The target was a VOC domain-containing protein from Streptosporangiales.

Target sequence: MLISSLLTVTVPVTDQERALGFYTRVLGFEVRTDNPFPMGRWLTVAPEGAATTLLLASWFPSMAPIGGLVVGAPDLDALAARLQEHGTAFQGPSEEAWGRQLLFHDPFGNGFVVSQT

Starting minibinder sequence: SNEGNLSNEEIVKIKEEEKKKIFALAEKVFDRLKADPKVSEREIFLLFMRVMIPYQRAVAIAEKAKKGKATPEEKDQFVASLKQIMKILEANQ

The predicted pose of the binder on its target:
Amino acid sequence: MLISSLLTVTVPVTDQERALGFYTRVLGFEVRTDNPFPMGRWLTVAPEGAATTLLLASWFPSMAPIGGLVVGAPDLDALAARLQEHGTAFQGPSEEAWGRQLLFHDPFGNGFVVSQT
Amino acid sequence: SNEGNLSNEEIVKIKEEEKKKIFALAEKVFDRLKADPKVSEREIFLLFMRVMIPYQRAVAIAEKAKKGKATPEEKDQFVASLKQIMKILEANQ
Repeated sequence: MLISSLLTVTVPVTDQERALGFYTRVLGFEVRTDNPFPMGRWLTVAPEGAATTLLLASWFPSMAPIGGLVVGAPDLDALAARLQEHGTAFQGPSEEAWGRQLLFHDPFGNGFVVSQT
Repeated sequence: SNEGNLSNEEIVKIKEEEKKKIFALAEKVFDRLKADPKVSEREIFLLFMRVMIPYQRAVAIAEKAKKGKATPEEKDQFVASLKQIMKILEANQ
């Protein structure tokens, strides 16, 4: 085995505090690490129990937003209601060959494709 | 290595002392690189990642040491991580 795991995915954000607010309060992710440093925080978030984290990084402002992170959710209707409550635009839920899905972007343009699990 | 014999209290003290040195040197290095038009944003990002990965590891071990729970292996990793950070920063001075 050459690569054994995916530890973290860099998610470009222009404001780490605003990003923290969205990922924790809107999406319900937990903070895994938040270590201050002169150039910026090492800030990672993830769904409870998830092995792979998202690194909310502000040190590469010209990095293009991620086109689509594929994530799972058990209840897309609940997620849609949450996004609507917080004014986050989304598409769906819609029926696809592999099941229901919902699409949204975070406030920085990073795309999410949510598959119902 | 001898580093595994450090007490948990010594690990915490070393972390706070080395944090000051690391922050001072990091600020100097990154301020210079950000001002240099020949250095790309990507190069700065990658250097920052190279520093922060061992740094967050060292911080995590120091937090376990505050609870009296850092193992000898973790103490060796802590010292190795701090040495790695300084080596990277000094090479980019």

Every structure and binding outcome described here came from computation, not from experiment.

The first candidate carried K15F, and the predicted result was essentially no change in binding. Position 15, on the binder's first helix, made no lasting contact with the target as either lysine or phenylalanine. The starting design remained the incumbent.

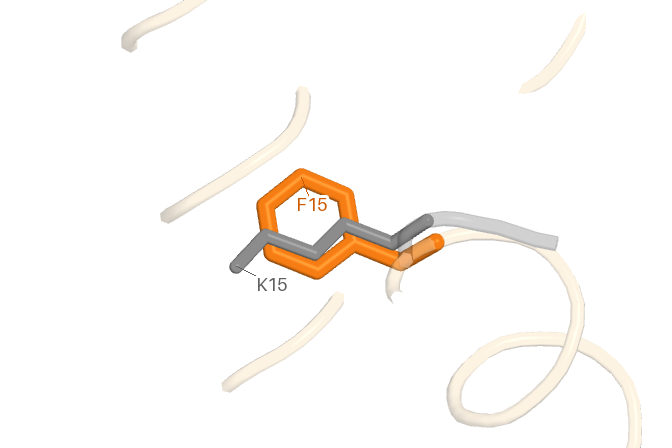
K15F, with no target residue near enough to draw; close-ups show the old side chain in gray, the new one in orange and target residues in blue. Here and below, any dashes link polar atoms that lie close in one sampled model; a bond that most other predictions lack is treated as absent in the text.

Swapping in V59I, on the second helix, left an about equally good binder by prediction. Valine had only grazed the target's Asn35, and the longer isoleucine settled against it. An extra methylene beside a polar side chain probably offered little, and the swap was not kept.

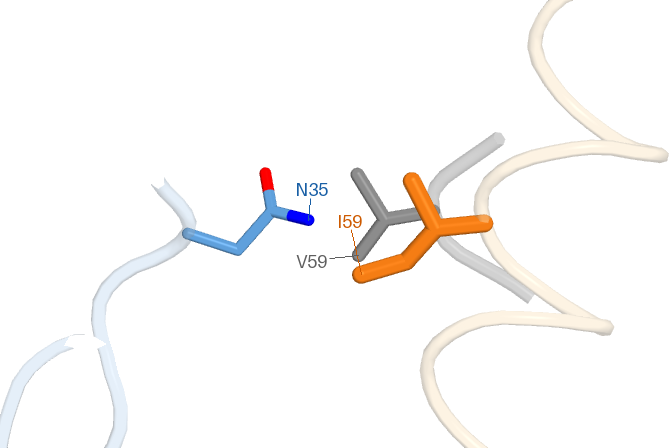
V59I beside the target's Asn35.

Predicted affinity decreased following M49T. From the second helix, methionine had reached the target's Trp42 and Leu55, whereas threonine met only Trp42. The short, branched side chain apparently gave up contact without supplying anything in return, so Met49 stayed.

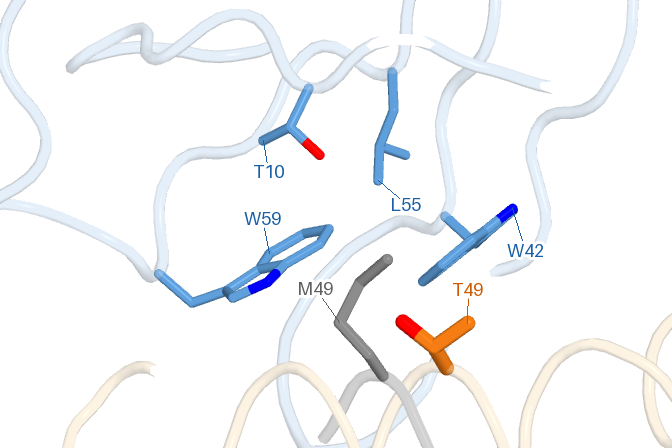
M49T with the target's Thr10, Trp42, Leu55 and Trp59.

The F48W candidate was predicted to keep about the affinity of the incumbent. Phe48, on the binder's second helix, lay against the target's Phe37, Met39 and Trp59. Tryptophan retained these, added Arg41 and Trp42, and hydrogen-bonded to the backbone of Pro38. The contacts did not explain why this brought no benefit, and the swap was dropped.

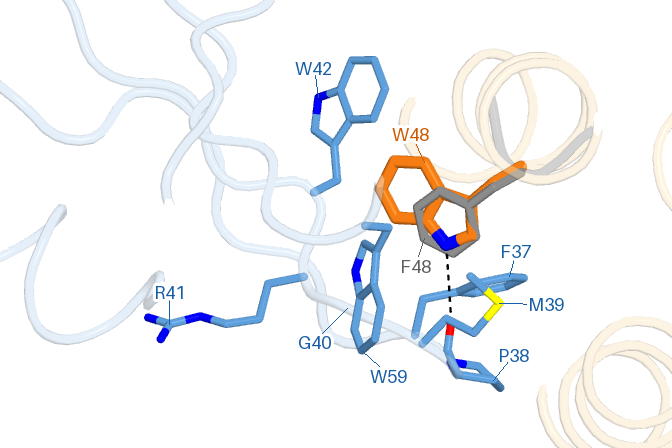
F48W among the target's Phe37, Pro38, Met39, Arg41, Trp42 and Trp59.

Introducing R42M and M52F together sharply lowered predicted binding. On the incumbent's second helix, Arg42 brushed the target's Phe60, and Met52 rested on its Phe37 and Trp42. The candidate could not be placed reliably on the target. A rigid ring at 52 may have crowded those aromatics, but neither swap could be blamed individually, and both were discarded.

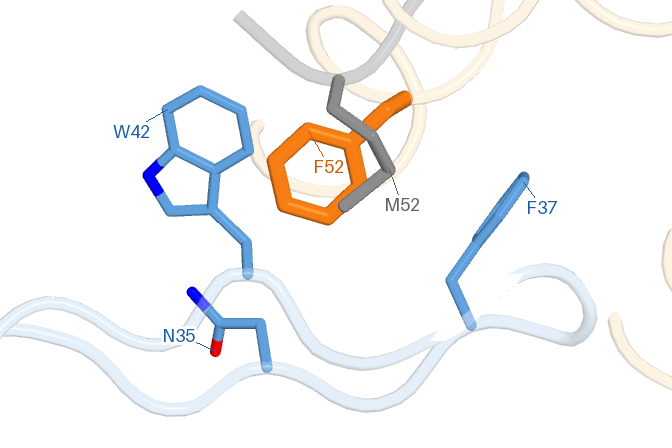
M52F with the target's Asn35, Phe37 and Trp42.

Against the incumbent, the pair E41W and Y55V was computed to be far worse. Both changed the second helix, where Glu41 had touched the target's Phe60 and Pro61 and hydrogen-bonded to the backbone and side chain of Ser62, while Tyr55 covered the target's Phe37. No trustworthy binding mode emerged. Losing either the polar anchor or the aromatic cover could have been responsible, and neither swap went forward.

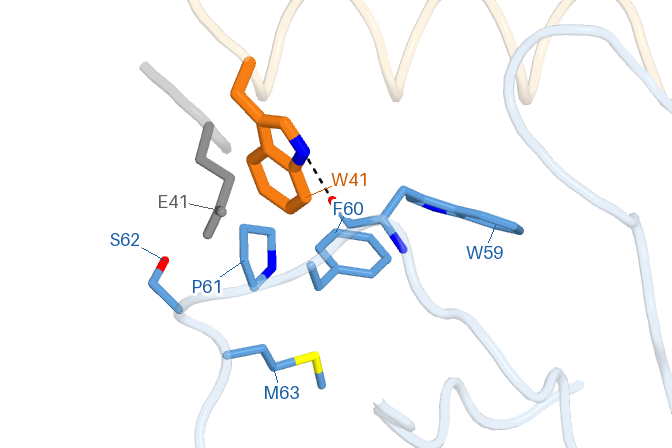
E41W near the target's Trp59, Phe60, Pro61 and Ser62.

When the binder took on V51N, the result was a large predicted loss of binding. This second-helix position met the target's Phe37 before and after, but the binder's Phe45 lost the target's Thr10, and its Met49 lost the target's Leu55. An amide was probably a poor substitute for valine against that ring and unsettled the neighboring packing. Valine was retained.

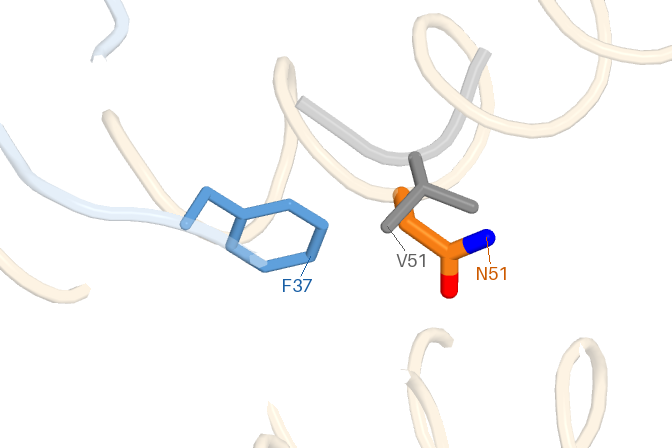
V51N beside the target's Phe37.

Swapping in E41Y made for a much weaker binder in the prediction. The complex was too uncertain for new contacts to be read. Tyrosine presumably could not reproduce the carboxylate's hydrogen bonds to the target's Ser62, a reading that also fitted the earlier pair containing E41W. The incumbent stood.

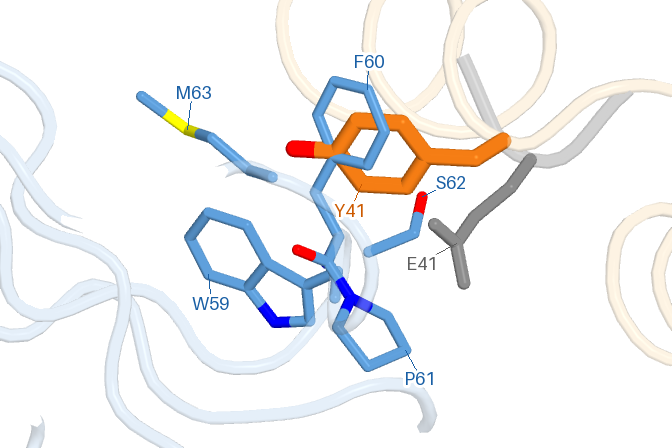
E41Y, laid onto the earlier design's pose, with the target's Trp59, Phe60, Pro61 and Ser62.

Following F48N, predicted affinity increased over that of the incumbent. Asparagine kept the target's Met39 and Trp59 but let go of Phe37, and the binder's Met52 now reached Trp59 too. Since tryptophan had gained nothing here, a large ring seemed dispensable, and a smaller residue may have let the second helix seat more comfortably. This candidate became the incumbent.

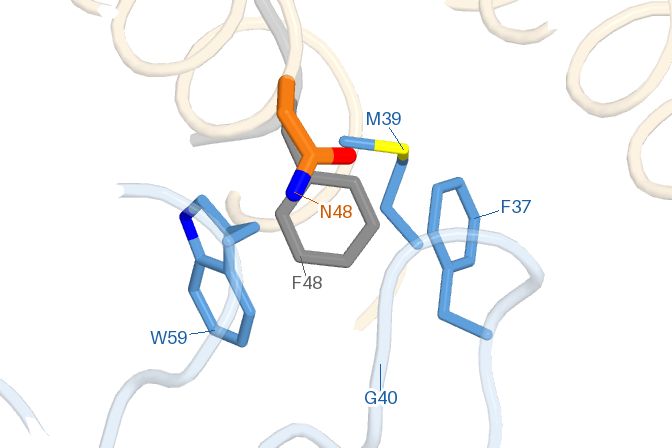
F48N with the target's Phe37, Met39, Gly40 and Trp59.

The F45W candidate lost affinity in the model. Phe45, on the binder's second helix, had contacted the target's Thr10, Trp59 and Phe60. Tryptophan held the aromatics but lost Thr10, while the binder's Gln56 picked up the target's Asn35. The indole may have been too bulky for this spot, and it was not kept.

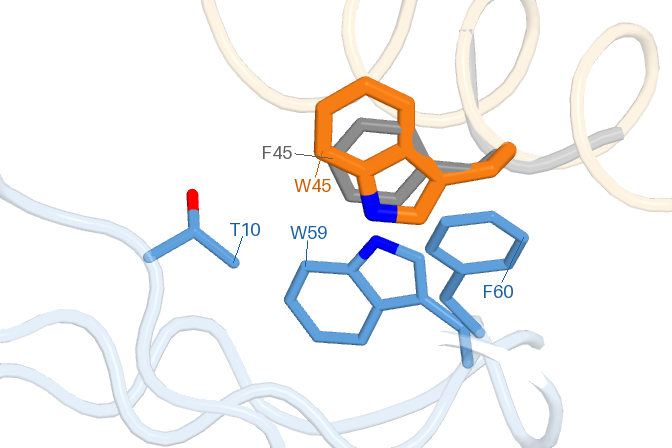
F45W with the target's Thr10, Trp59 and Phe60.

Introducing I22W on the first helix greatly lowered computed binding. Both side chains leaned on the target's Phe37, and the binder's Asn48 gained contact with that ring, so the contacts alone did not account for the drop. Crowding around an already enclosed Phe37 was one possibility. Isoleucine stayed.

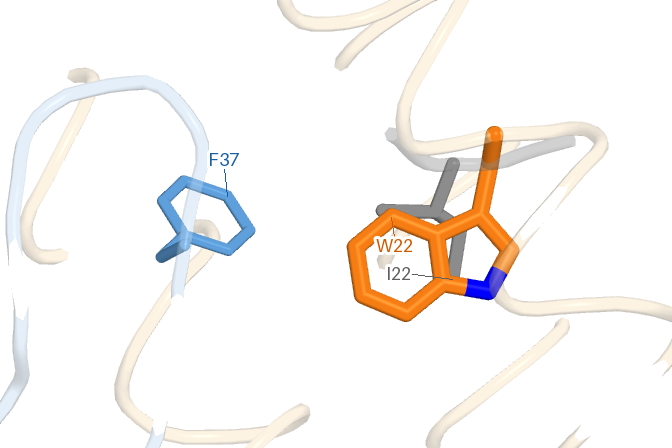
I22W beside the target's Phe37.

Set against the incumbent, F45G came out better in the prediction. Glycine lost the target's Thr10 and only skimmed Trp59 and Phe60, but the surrounding contacts rearranged. The binder's Leu46 and Met49 took over Phe60 from its Glu41 and Arg42, and its Glu27 reached the target's Pro38. Glu41 also gave up its hydrogen bond to the backbone of the target's Ser62.

Glycine usually costs a helix some stability, but removing the ring plausibly let the binder settle into a better fit, consistent with the poorer showing of tryptophan. The new incumbent carried F45G and F48N.

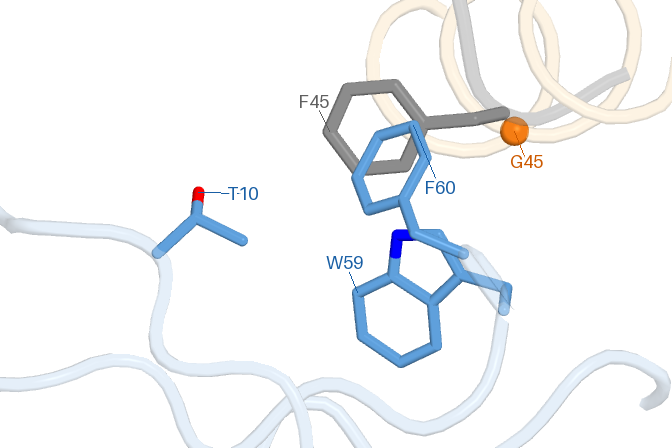
F45G with the target's Thr10, Trp59 and Phe60.

With M52N added to the second helix, the expected result was little or no change in binding. Asparagine maintained methionine's contacts with the target's Phe37 and Trp42 but not Trp59, and the binder's Met49 slipped off the target's Leu55. A long hydrophobic side chain seemed unnecessary at 52, though the incumbent was left as it was.

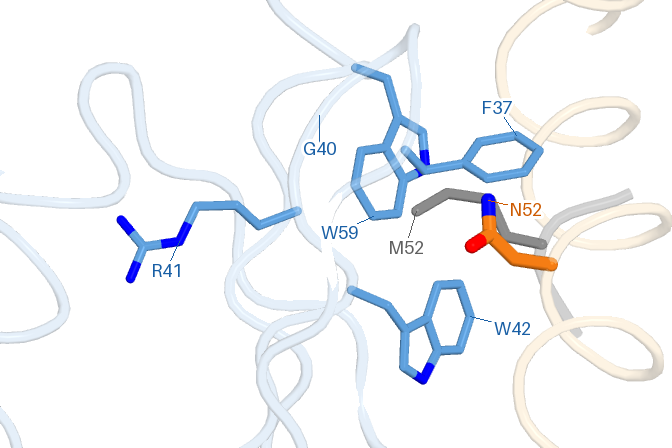
M52N with the target's Phe37, Trp42 and Trp59.

Swapping in E3Y gave a binder predicted to be about as good as the incumbent. Neither glutamate nor tyrosine engaged the target consistently from this loop near the binder's amino terminus, and the swap was set aside.

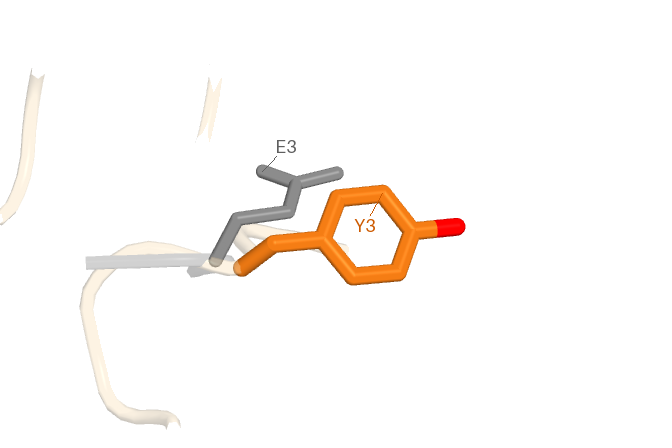
E3Y, with no target residue close enough to be drawn.

Modelled affinity rose following the combination of M49N and M52N. The binder's Met49 had lain against the target's Trp42, Leu55, Trp59 and Phe60. Asparagine there kept Trp42 and Phe60, released Leu55 and formed a hydrogen bond to Trp59. The binder's Asn52 again held the target's Phe37 and Trp42 without Trp59, and its Ile44 gained the target's Met39.

Because M52N alone had been neutral on the same incumbent, the gain appeared to require M49N, although it may have needed Asn52 alongside. An amide oxygen can accept a hydrogen bond from an indole NH, and that may have been the compensation that threonine had failed to supply in the starting background. Both swaps passed into the incumbent.

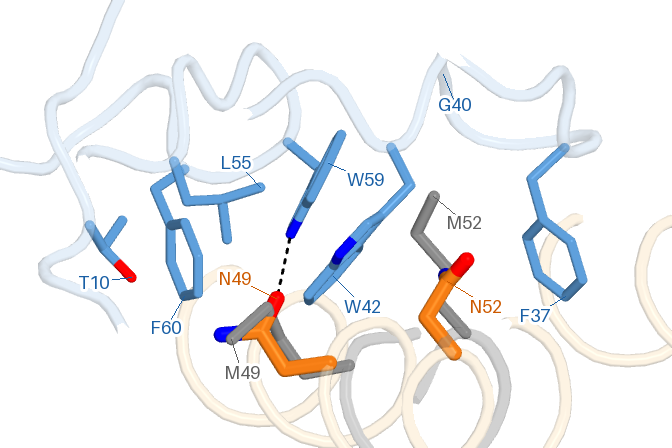
M49N and M52N among the target's Phe37, Trp42, Leu55, Trp59 and Phe60.

The E3Y candidate, made on this new incumbent, roughly kept its predicted affinity. The loop position still had no persistent contact with the target as either residue, and glutamate remained.

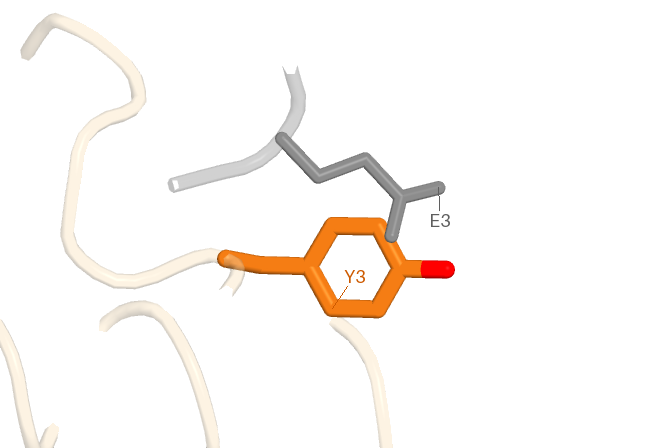
E3Y, again with no target residue within drawing distance.

The best design overall carried F45G, F48N, M49N and M52N. It was predicted to bind far better than the start, with a confidently modelled interface.

Final sequence: SNEGNLSNEEIVKIKEEEKKKIFALAEKVFDRLKADPKVSEREIGLLNNRVNIPYQRAVAIAEKAKKGKATPEEKDQFVASLKQIMKILEANQ

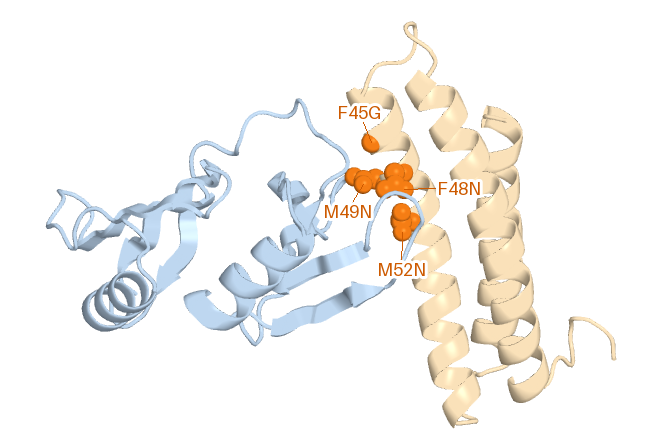
The whole final complex, with the target in pale blue, the binder in pale orange and the side chains that differ from the start as orange spheres.

Taken together, the predictions favored a largely hydrophobic enclosure for the target's Phe37, built from the binder's Ile22, Phe23, Val51 and Tyr55, with its Phe30 and Ile44 covering the target's Met39. Modest aliphatic side chains suited 22 and 51. Polar residues flanked this core, with the binder's Glu41 hydrogen-bonding to the target's Ser62 and its Gln56 to the target's Asn35. Of these positions, 23, 30, 44 and 56 were never varied, and 55 changed only in a pair.

Opposite the target's Trp42, Trp59 and Phe60, the predictions favored small or polar binder residues: glycine at 45, asparagine at 48, and a hydrogen-bonding asparagine at 49, with asparagine tolerated at 52. They argued against tryptophan at 22 or 45, an aromatic at 41, threonine at 49 and asparagine at 51, and were indifferent to the swaps away from the interface. On this aromatic surface, leaving room for the target's own rings appeared to serve predicted binding better than adding more from the binder.